The binder covered a largely acidic surface of bacterial phosphoadenosine phosphosulfate reductase, made of helices and connecting loops, with exposed aromatic rings, several glycines and a pair of arginines at one edge. The binder was a 64-residue minibinder that met this surface with two helices. All structures and binding effects were predicted in silico, and none was measured.

Target sequence: MPRAQQQHMVPVQTMVDEAIDFIRAHEPPEGYFVAFSGGKDSIVMLELVRMAGVRHQAFYSATGIDPPEVVQFIRNQYPDVKWLRPKMTFWEGIRRHQPPFRMRRWCCDVLKKDPSKHIPLKSRCVGIRAEESVRRAARDRIDHAKLKQILFKPIFDWREWHVWDFIDGLGLAYPSLYDEGFDRIGCIICPFLCGKNTARIMRHKNRWPGSYRVFEKVVTDWWLNYRTEKQKKLYPEQCPEDYIRAWYRGFE

Starting binder sequence: SRERVREIIGRLKGHIATAEKFLAENLKEYRETGSQEALRPTHKLQRRLRYLRTRLANFQARLQ

The predicted pose of the binder on its target:
């Protein structure tokens, strides 16, 4: 009796065929904007778009705080991806706003979303999966966004094992950070890493200490020289070191 | 495309070797510190290695 009853083999090819049909069915005359981060989901999505044979251009929003391993991976393995630069760096943004925190992540807008606002490709493929969170699962697979943009989510119904099965089955290259035990690739410095248990953010600090030295220096400078009167009142820590410690703990 | 399969095998062997290295380092850290934070990457790497080794065997069989 063959082992064809293994769900993983049959459902993956069905998911691939359906994703390709979805991409082809919605191809706009001007082609797709393909959001590419170098993470596993965006790798799979871009390969599916390529397999679909549709007009497209892939874009990487270069935040300046992505892991250098991912930056190098994109440069070496995906040289046709166009790079978008923000109007200000993460460091400049800290000075202008404040260090970002969970409820006020100005950095996602400034570094990731805003750099592509002027690109005239309104049909946008994004590597979003419903499995990633309740909030993502609640959004539509074809999601009408601001600026007349339409977000298409070709792998919306994919489970994580579908993503890896596709990558490994085709032998696709992916960032070595996944071999280090990271299950998600993203900004080195992010409020979502913060919490009462600081283990996650300390793992990032230990892995990329140079980036964290710059971060702590910039936050110290902001704390001493650029806080507004309202911010001084809201953040009563007596020195920048106490503020940084509180920030790592997510202010609880 | 036997050449393509050989390329994939080489890449998989590289990923396996890297994951084995970090698994060993994480297990050493856990044994030395008792840190639960070292355990989380360990479980992910063990699952990943099991899958990678299965995939490697499948590609190697295709060169028969």
């Amino acid at each position: 009796m063959p082992r064809a009853q293994q769900q993983h083999m049959v459902p993956v090819q069905t998911m691939v065929d359906e994703a390709i049909d979805f991409i082809r069915a919605h191809e706009p005359p001007e082609g797709y904007f393909v959001a590419f981060s170098g993470g596993k989901d965006s790798i799979v999505m871009l390969e599916l778009v390529r397999m679909a044979g549709v007009r497209h251009q892939a874009f990487y929003s270069a935040t300046g705080i992505d892991p250098p391993e991912v930056v190098q991976f994109i440069r070496n393995q995906y040289p046709d991806v166009k790079w978008l630069r923000p109007k200000m760096t993460f460091w400049e943004g800290i000075r202008r706003h404040q260090p970002p925190f969970r409820m006020r992540r100005w950095c996602c807008d400034v570094l990731k979303k805003d750099p592509s606002k002027h690109i005239p490709l309104k049909s946008r493929c994004v590597g979003i999966r419903a499995e990633e969170s309740v909030r993502r699962a609640a959004r539509d697979r074809i999601d009408h966004a601001k600026l007349k943009q339409i977000l298409f989510k070709p792998i919306f119904d994919w489970r994580e094992w579908h993503v890896w099965d596709f990558i490994d089955g085709l032998g696709l290259a992916y960032p070595s950070l996944y071999d280090e035990g990271f299950d998600r690739i993203g900004c080195i410095i992010c409020p979502f890493l913060c919490g009462k248990n600081t283990a996650r953010i300390m793992r990032h600090k230990n892995r990329w200490p140079g980036s964290y030295r710059v971060f702590e220096k910039v936050v110290t400078d902001w704390w001493l020289n650029y806080r507004t009167e309202k911010q001084k009142k809201l953040y009563p820590e007596q020195c920048p070191e106490d503020y940084i410690r509180a920030w790592y703990r997510g202010f609880e | 495309s036997r050449e393509r399969v050989r390329e994939i095998i080489g890449r998989l062997k590289g990923h396996i070797a890297t994951a084995e290295k970090f698994l060993a380092e994480n297990l050493k850290e856990y044994r030395e510190t008792g840190s639960q934070e070292a355990l989380r990457p360990t479980h992910k790497l063990q699952r990943r290695l099991r899958y990678l080794r299965t995939r490697l065997a499948n590609f190697q069989a295709r060169l028969q």

In the starting model, binder helix 1 laid I8 and R11 against target G171, H15 against Y174 and D179, T18 against D179, and F22 against E180. On helix 2, binder E37 met target A199, K44 paired with D183, and L45 covered D179 through G181. Binder R48 reached target W164, D168 and Y174, while binder R55 and F59 lay near target G169. Each trial was compared with the template, meaning the best design up to that point, and all changes were in the binder.

Trial 1 introduced K44N, which was predicted to enhance engagement with the target greatly. The lysine, on helix 2, had formed a salt bridge with target D183. The asparagine stayed in contact with D183, settled against target G181 and hydrogen-bonded to its backbone. Glycine leaves its backbone accessible, so a short amide probably suited this loop better than a long, flexible charged side chain. Elsewhere, binder L12 reached target D168, H15 gained a hydrogen bond to target Y174, and E37 met target M202, while R11 left target A173. K44N entered the template.

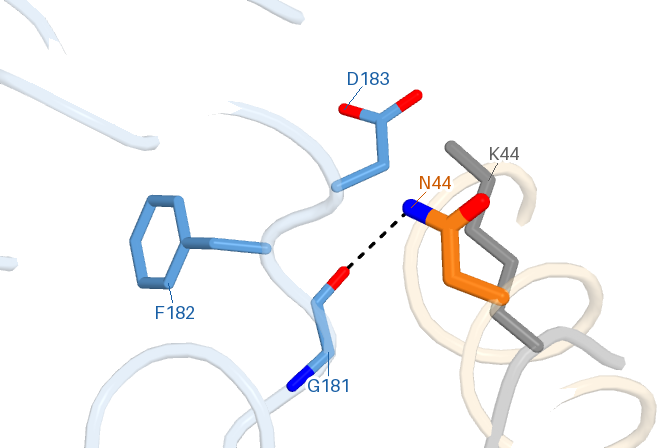
K44N beside target G181, F182 and D183, with the old side chain in gray, the new one in orange and target residues in blue. Throughout, dashed lines are the polar contacts of just the one model drawn; some don't hold up in repeat predictions, and the text doesn't count them.

In trial 2, the R11Q+N58Q variant had a stronger predicted hold on the target. R11, on helix 1, had hydrogen-bonded to the backbone of target G171, which the glutamine only grazed. Position 58, on helix 2, made no lasting contact with the target as either residue. The contacts did not explain the gain, and neither change could be credited alone. Both were carried forward.

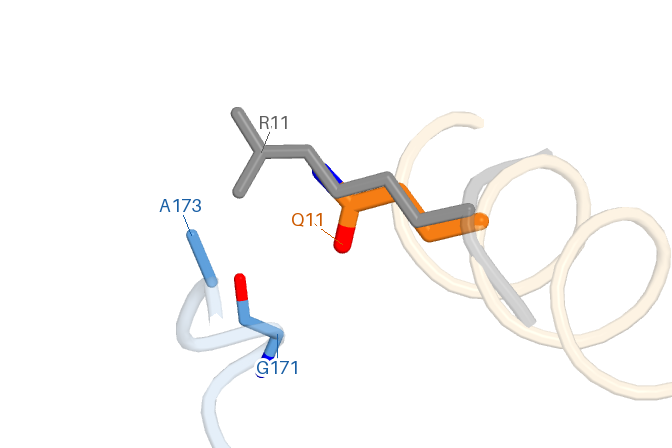
R11Q with target G171 and A173.

Trial 3 checked A19K in silico; it looked like a large downgrade. The alanine, on helix 1, had only brushed target D179. The lysine formed a salt bridge with D179 and a hydrogen bond to the backbone of target Y178, and binder P41 gained contact with target G181. Farther along helix 2, however, R47 lost contact with target E160, and Y51 lost both its hydrogen bond to E160 and its contact with target W164. Fitting a long side chain here may have shifted the binder, buying local bonds at the expense of distant ones. The template kept A19.

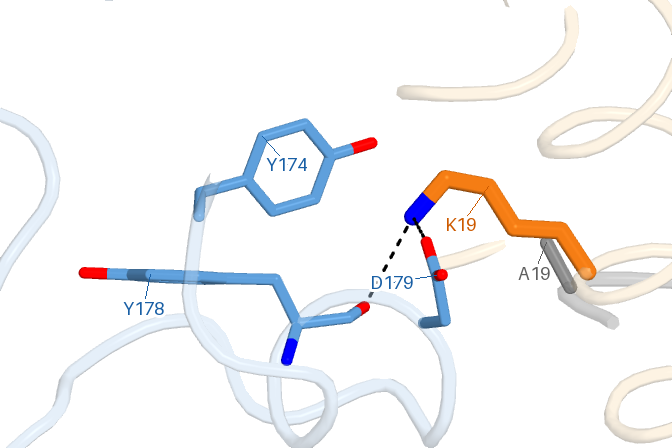
A19K with target Y174, Y178 and D179.

With P41Q in trial 4, engagement was expected to be preserved. The proline, on helix 2, had rested against target R203, and the glutamine kept that contact and added a hydrogen bond. Binder E37 gained target R200 but lost M202 and a hydrogen bond to N206, while binder N44 lost its packing against target G181. The gains and losses plausibly cancelled, and the change was not kept.

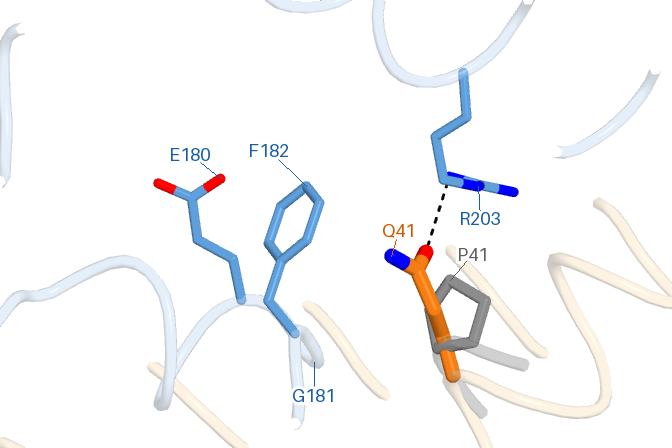
P41Q with target E180, G181, F182 and R203.

In the Y51L variant of trial 5, the modelled hold was essentially unchanged. The tyrosine, on helix 2, had lain against target W161 and W164 and hydrogen-bonded to target E160. Leucine retained both tryptophan contacts without the hydrogen bond. Binder R47 also lost its packing against E160, while P41 gained target G181. This suggested that nonpolar cover for the tryptophans was the main job of position 51, and that an aliphatic side chain could supply it. The template retained Y51.

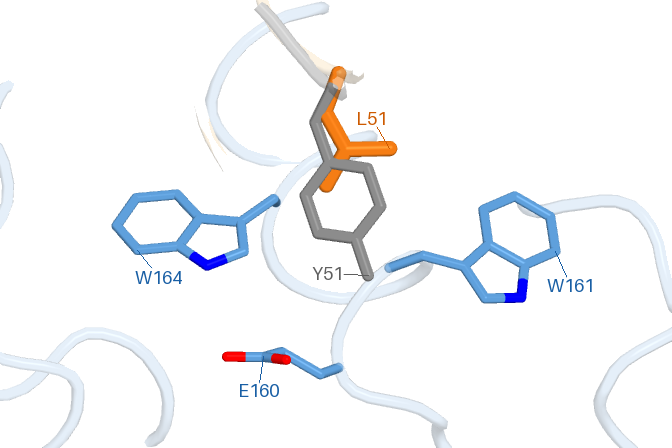
Y51L with target E160, W161 and W164.

Trial 6 tested H15R, which computed as a wash. The histidine, on helix 1, had hydrogen-bonded to target Y174 and D179. Arginine remained against Y174 but instead made a salt bridge with target D168 and a hydrogen bond to the backbone of target L172. Binder R55 lost contact with D168, and its salt bridge with target D165 became a simple contact. Binder F22 and P41 picked up target D179 and G181, respectively. One polar network seemed to have replaced another of similar worth, and H15 stayed.

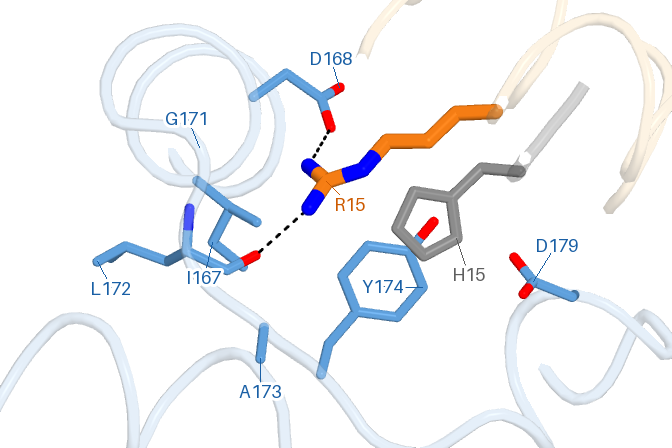
H15R with target residues including D168, L172, Y174 and D179.

When the binder took on P41F in trial 7, its predicted engagement was enhanced. Where proline had touched only target R203, phenylalanine spread across target E180, G181, F182 and R203. That arginine also gained a hydrogen bond from binder N26 and a salt bridge from binder E29. Binder E37 moved to target R200 and away from M202 and N206, as it had with P41Q. Since glutamine had also removed the helical proline without benefit, the gain more likely came from the broad ring covering the loop and from the new bonds around R203. P41F joined the template.

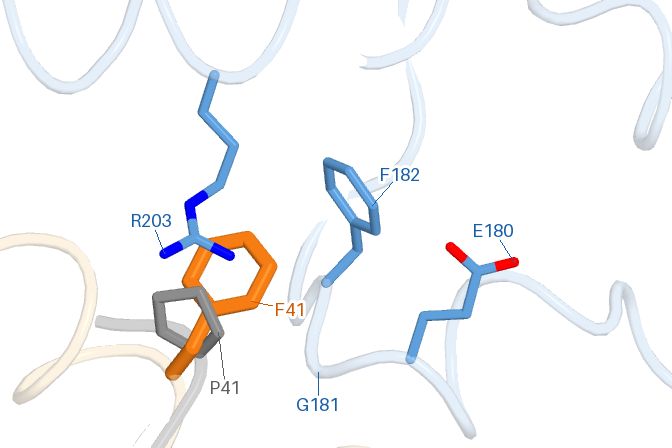
P41F with target E180, G181, F182 and R203.

In trial 8, the F41L+R55Y variant had a weaker computed hold. Leucine at 41 kept target G181 and R203 but no longer reached E180 or F182. At 55, also on helix 2, tyrosine stayed against target D168 and G169 and hydrogen-bonded to D165, but could not replace the arginine's salt bridge with it. Binder R4 gained a hydrogen bond to the backbone of target G171, whereas L12 lost target D168 and Y51 lost its bond to target E160. Reduced coverage of the loop was a plausible cause, although the two changes were not separated. Neither was kept.

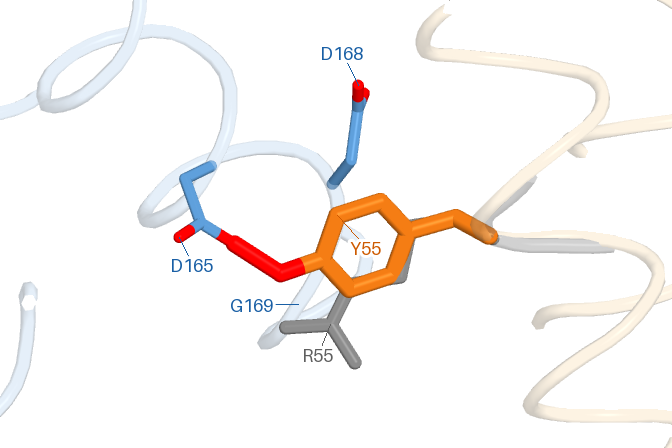
R55Y with target D165, D168 and G169.

Trial 9 checked T18K in silico; it looked about even with the template. Both threonine and lysine leaned on target D179 from helix 1, and no salt bridge appeared. Placing a positive charge beside an acidic residue was apparently not enough to form a useful pair. T18 remained.

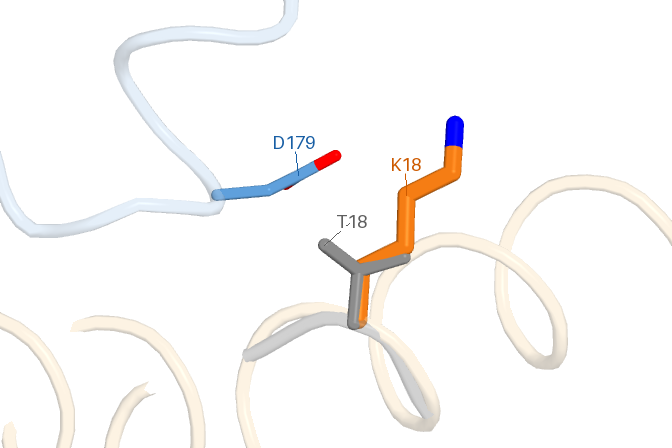
T18K with target D179.

With R40N in trial 10, engagement was predicted to stay about the same. The arginine, on helix 2, had formed a salt bridge with target D183 while sitting close to the positive charge of target R200. The asparagine made no persistent contact with the target. Removing an attraction and a repulsion together may have left little net effect. The template was unchanged.

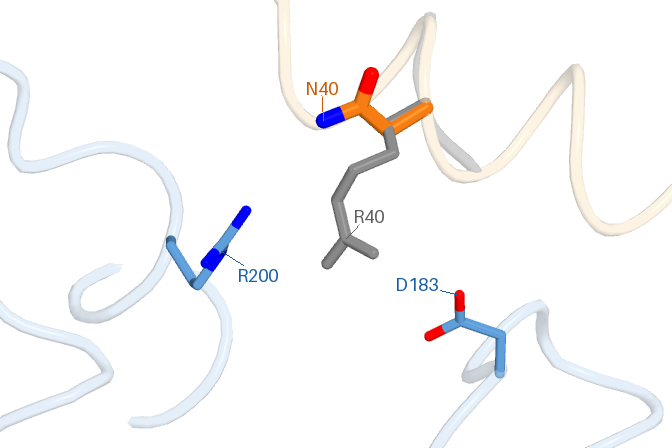
R40N with target D183 and R200.

In the R48F variant of trial 11, the predicted hold was far weaker. From helix 2, the arginine had lain against target W164, formed a salt bridge with D168 and hydrogen-bonded to Y174. The variant could not be placed reliably on the target, so its contacts were unknown. A phenyl ring can meet a tryptophan, but it has neither a charge nor a hydrogen-bond donor, which probably made it a poor match for this mixed aromatic and acidic site. R48 was retained.

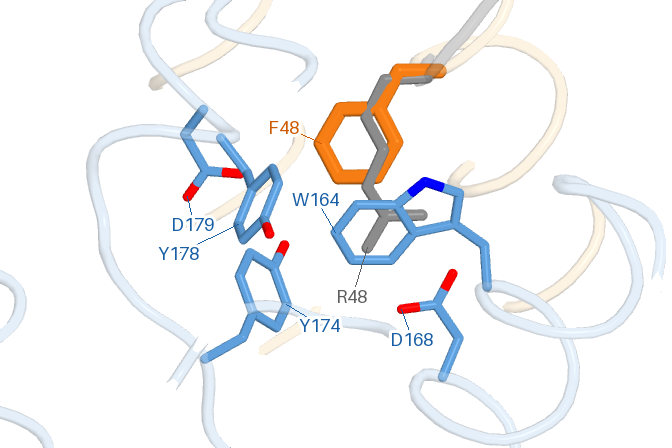
R48F laid onto the template's pose, with target W164, D168, Y174, Y178 and D179.

Trial 12 modelled R55S; it looked like a wash. The arginine had held target D165 through a salt bridge and a backbone hydrogen bond, and had rested on target D168 and G169. Serine only skimmed D165 and D168, while binder Y51 gained packing against target E160. The arginine's bonds thus seemed to add little overall, perhaps because water competes well for such partners and a long side chain is costly to immobilize. The change was not carried forward.

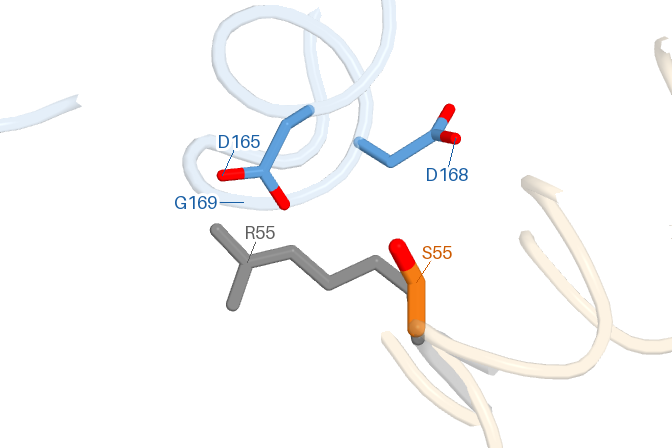
R55S with target D165, D168 and G169.

When the binder took on N26Y+R55K in trial 13, its engagement was expected to be preserved. On helix 1, position 26 exchanged a hydrogen bond to target R203 for one to the backbone of target E180, and binder F41 lost its contact with E180. Lysine at 55 kept the salt bridge with target D165 and the contacts with D168 and G169, but not the backbone hydrogen bond. These looked like roughly even exchanges, though opposing effects could not be excluded. Neither change was adopted.

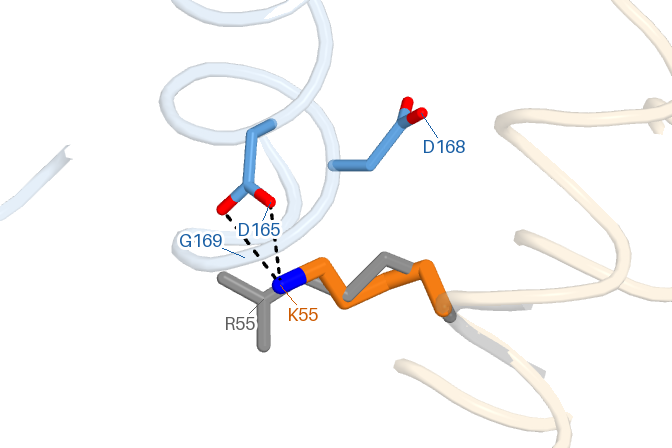
R55K with target D165, D168 and G169.

In trial 14, the E7Q+F22Y variant left the computed hold about where it had been. Both positions lay on helix 1. Residue 7 had no stable contact with the target before or after, and either ring at 22 rested against target E180. The added hydroxyl found no evident partner, consistent with the ring itself providing the contact. The template kept E7 and F22.

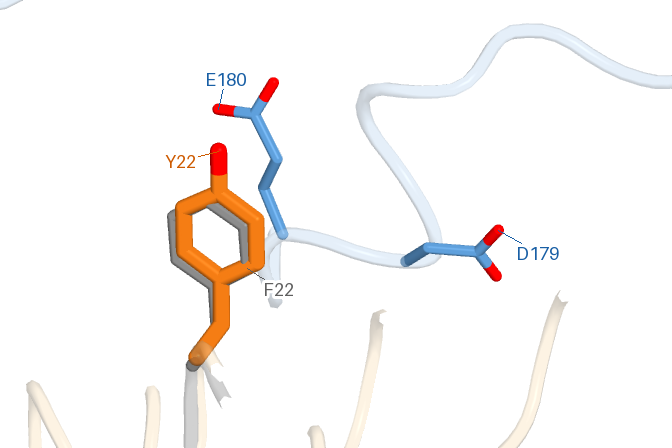
F22Y with target D179 and E180.

Trial 15 checked E37W+F41V in silico; it looked like a downgrade. Tryptophan at 37, on helix 2, kept target A199 and R200 but lost R203, and it removed a negative charge from beside those arginines. Valine at 41 touched target G181 and R203 but gave up E180 and F182. Binder N44 lost its packing against G181, and binder R40 no longer sat near target R200. Neither change was isolated, but the result echoed trial 8, in which a smaller residue at 41 had also uncovered the loop. Both changes were dropped.

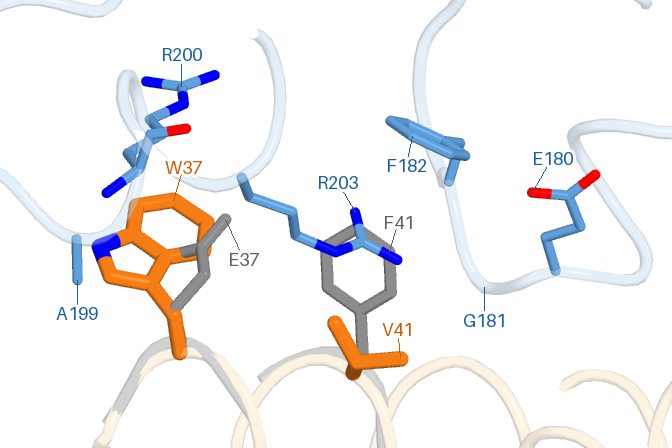
E37W+F41V with target E180, G181, F182, A199, R200 and R203.

The best design overall was the template established in trial 7, carrying R11Q+P41F+N58Q together with K44N. It was predicted to be far better than the start, and its interface was modelled with confidence.

Final binder sequence: SRERVREIIGQLKGHIATAEKFLAENLKEYRETGSQEALRFTHNLQRRLRYLRTRLAQFQARLQ

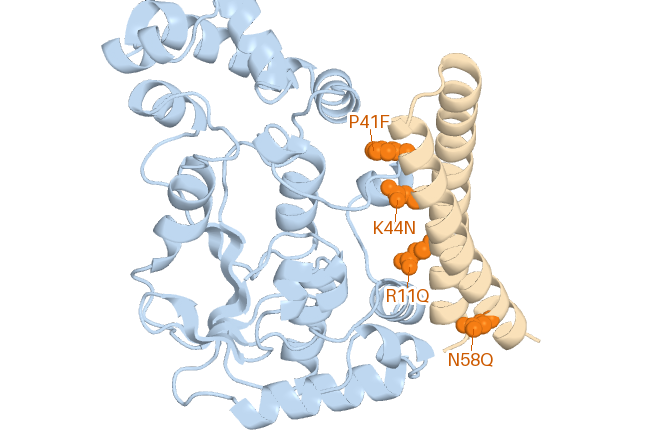
The whole final complex, with the target in pale blue, the binder in pale orange and the side chains that differ from the start as orange spheres.

Taken together, the predictions favored a binder anchored by three positions on helix 2: arginine at 48 for target W164, D168 and Y174, a short amide at 44 for the backbone of target G181, and an aromatic ring at 41 spanning target E180 through F182 and R203. Around these, they accepted either tyrosine or leucine at binder position 51 against the target's tryptophans, histidine or arginine at 15, and phenylalanine or tyrosine at 22. Binder positions 18, 40 and 55 tolerated the single changes tried. The predictions disfavored phenylalanine at 48 and a long lysine in place of the small alanine at 19. They also disfavored smaller aliphatic residues at 41, though that evidence came only from paired changes. Despite the acidic surface, adding positive charge at binder position 15, 18 or 19 brought no predicted gain, so the models favored side chains that fitted their local site while leaving the rest of the interface intact.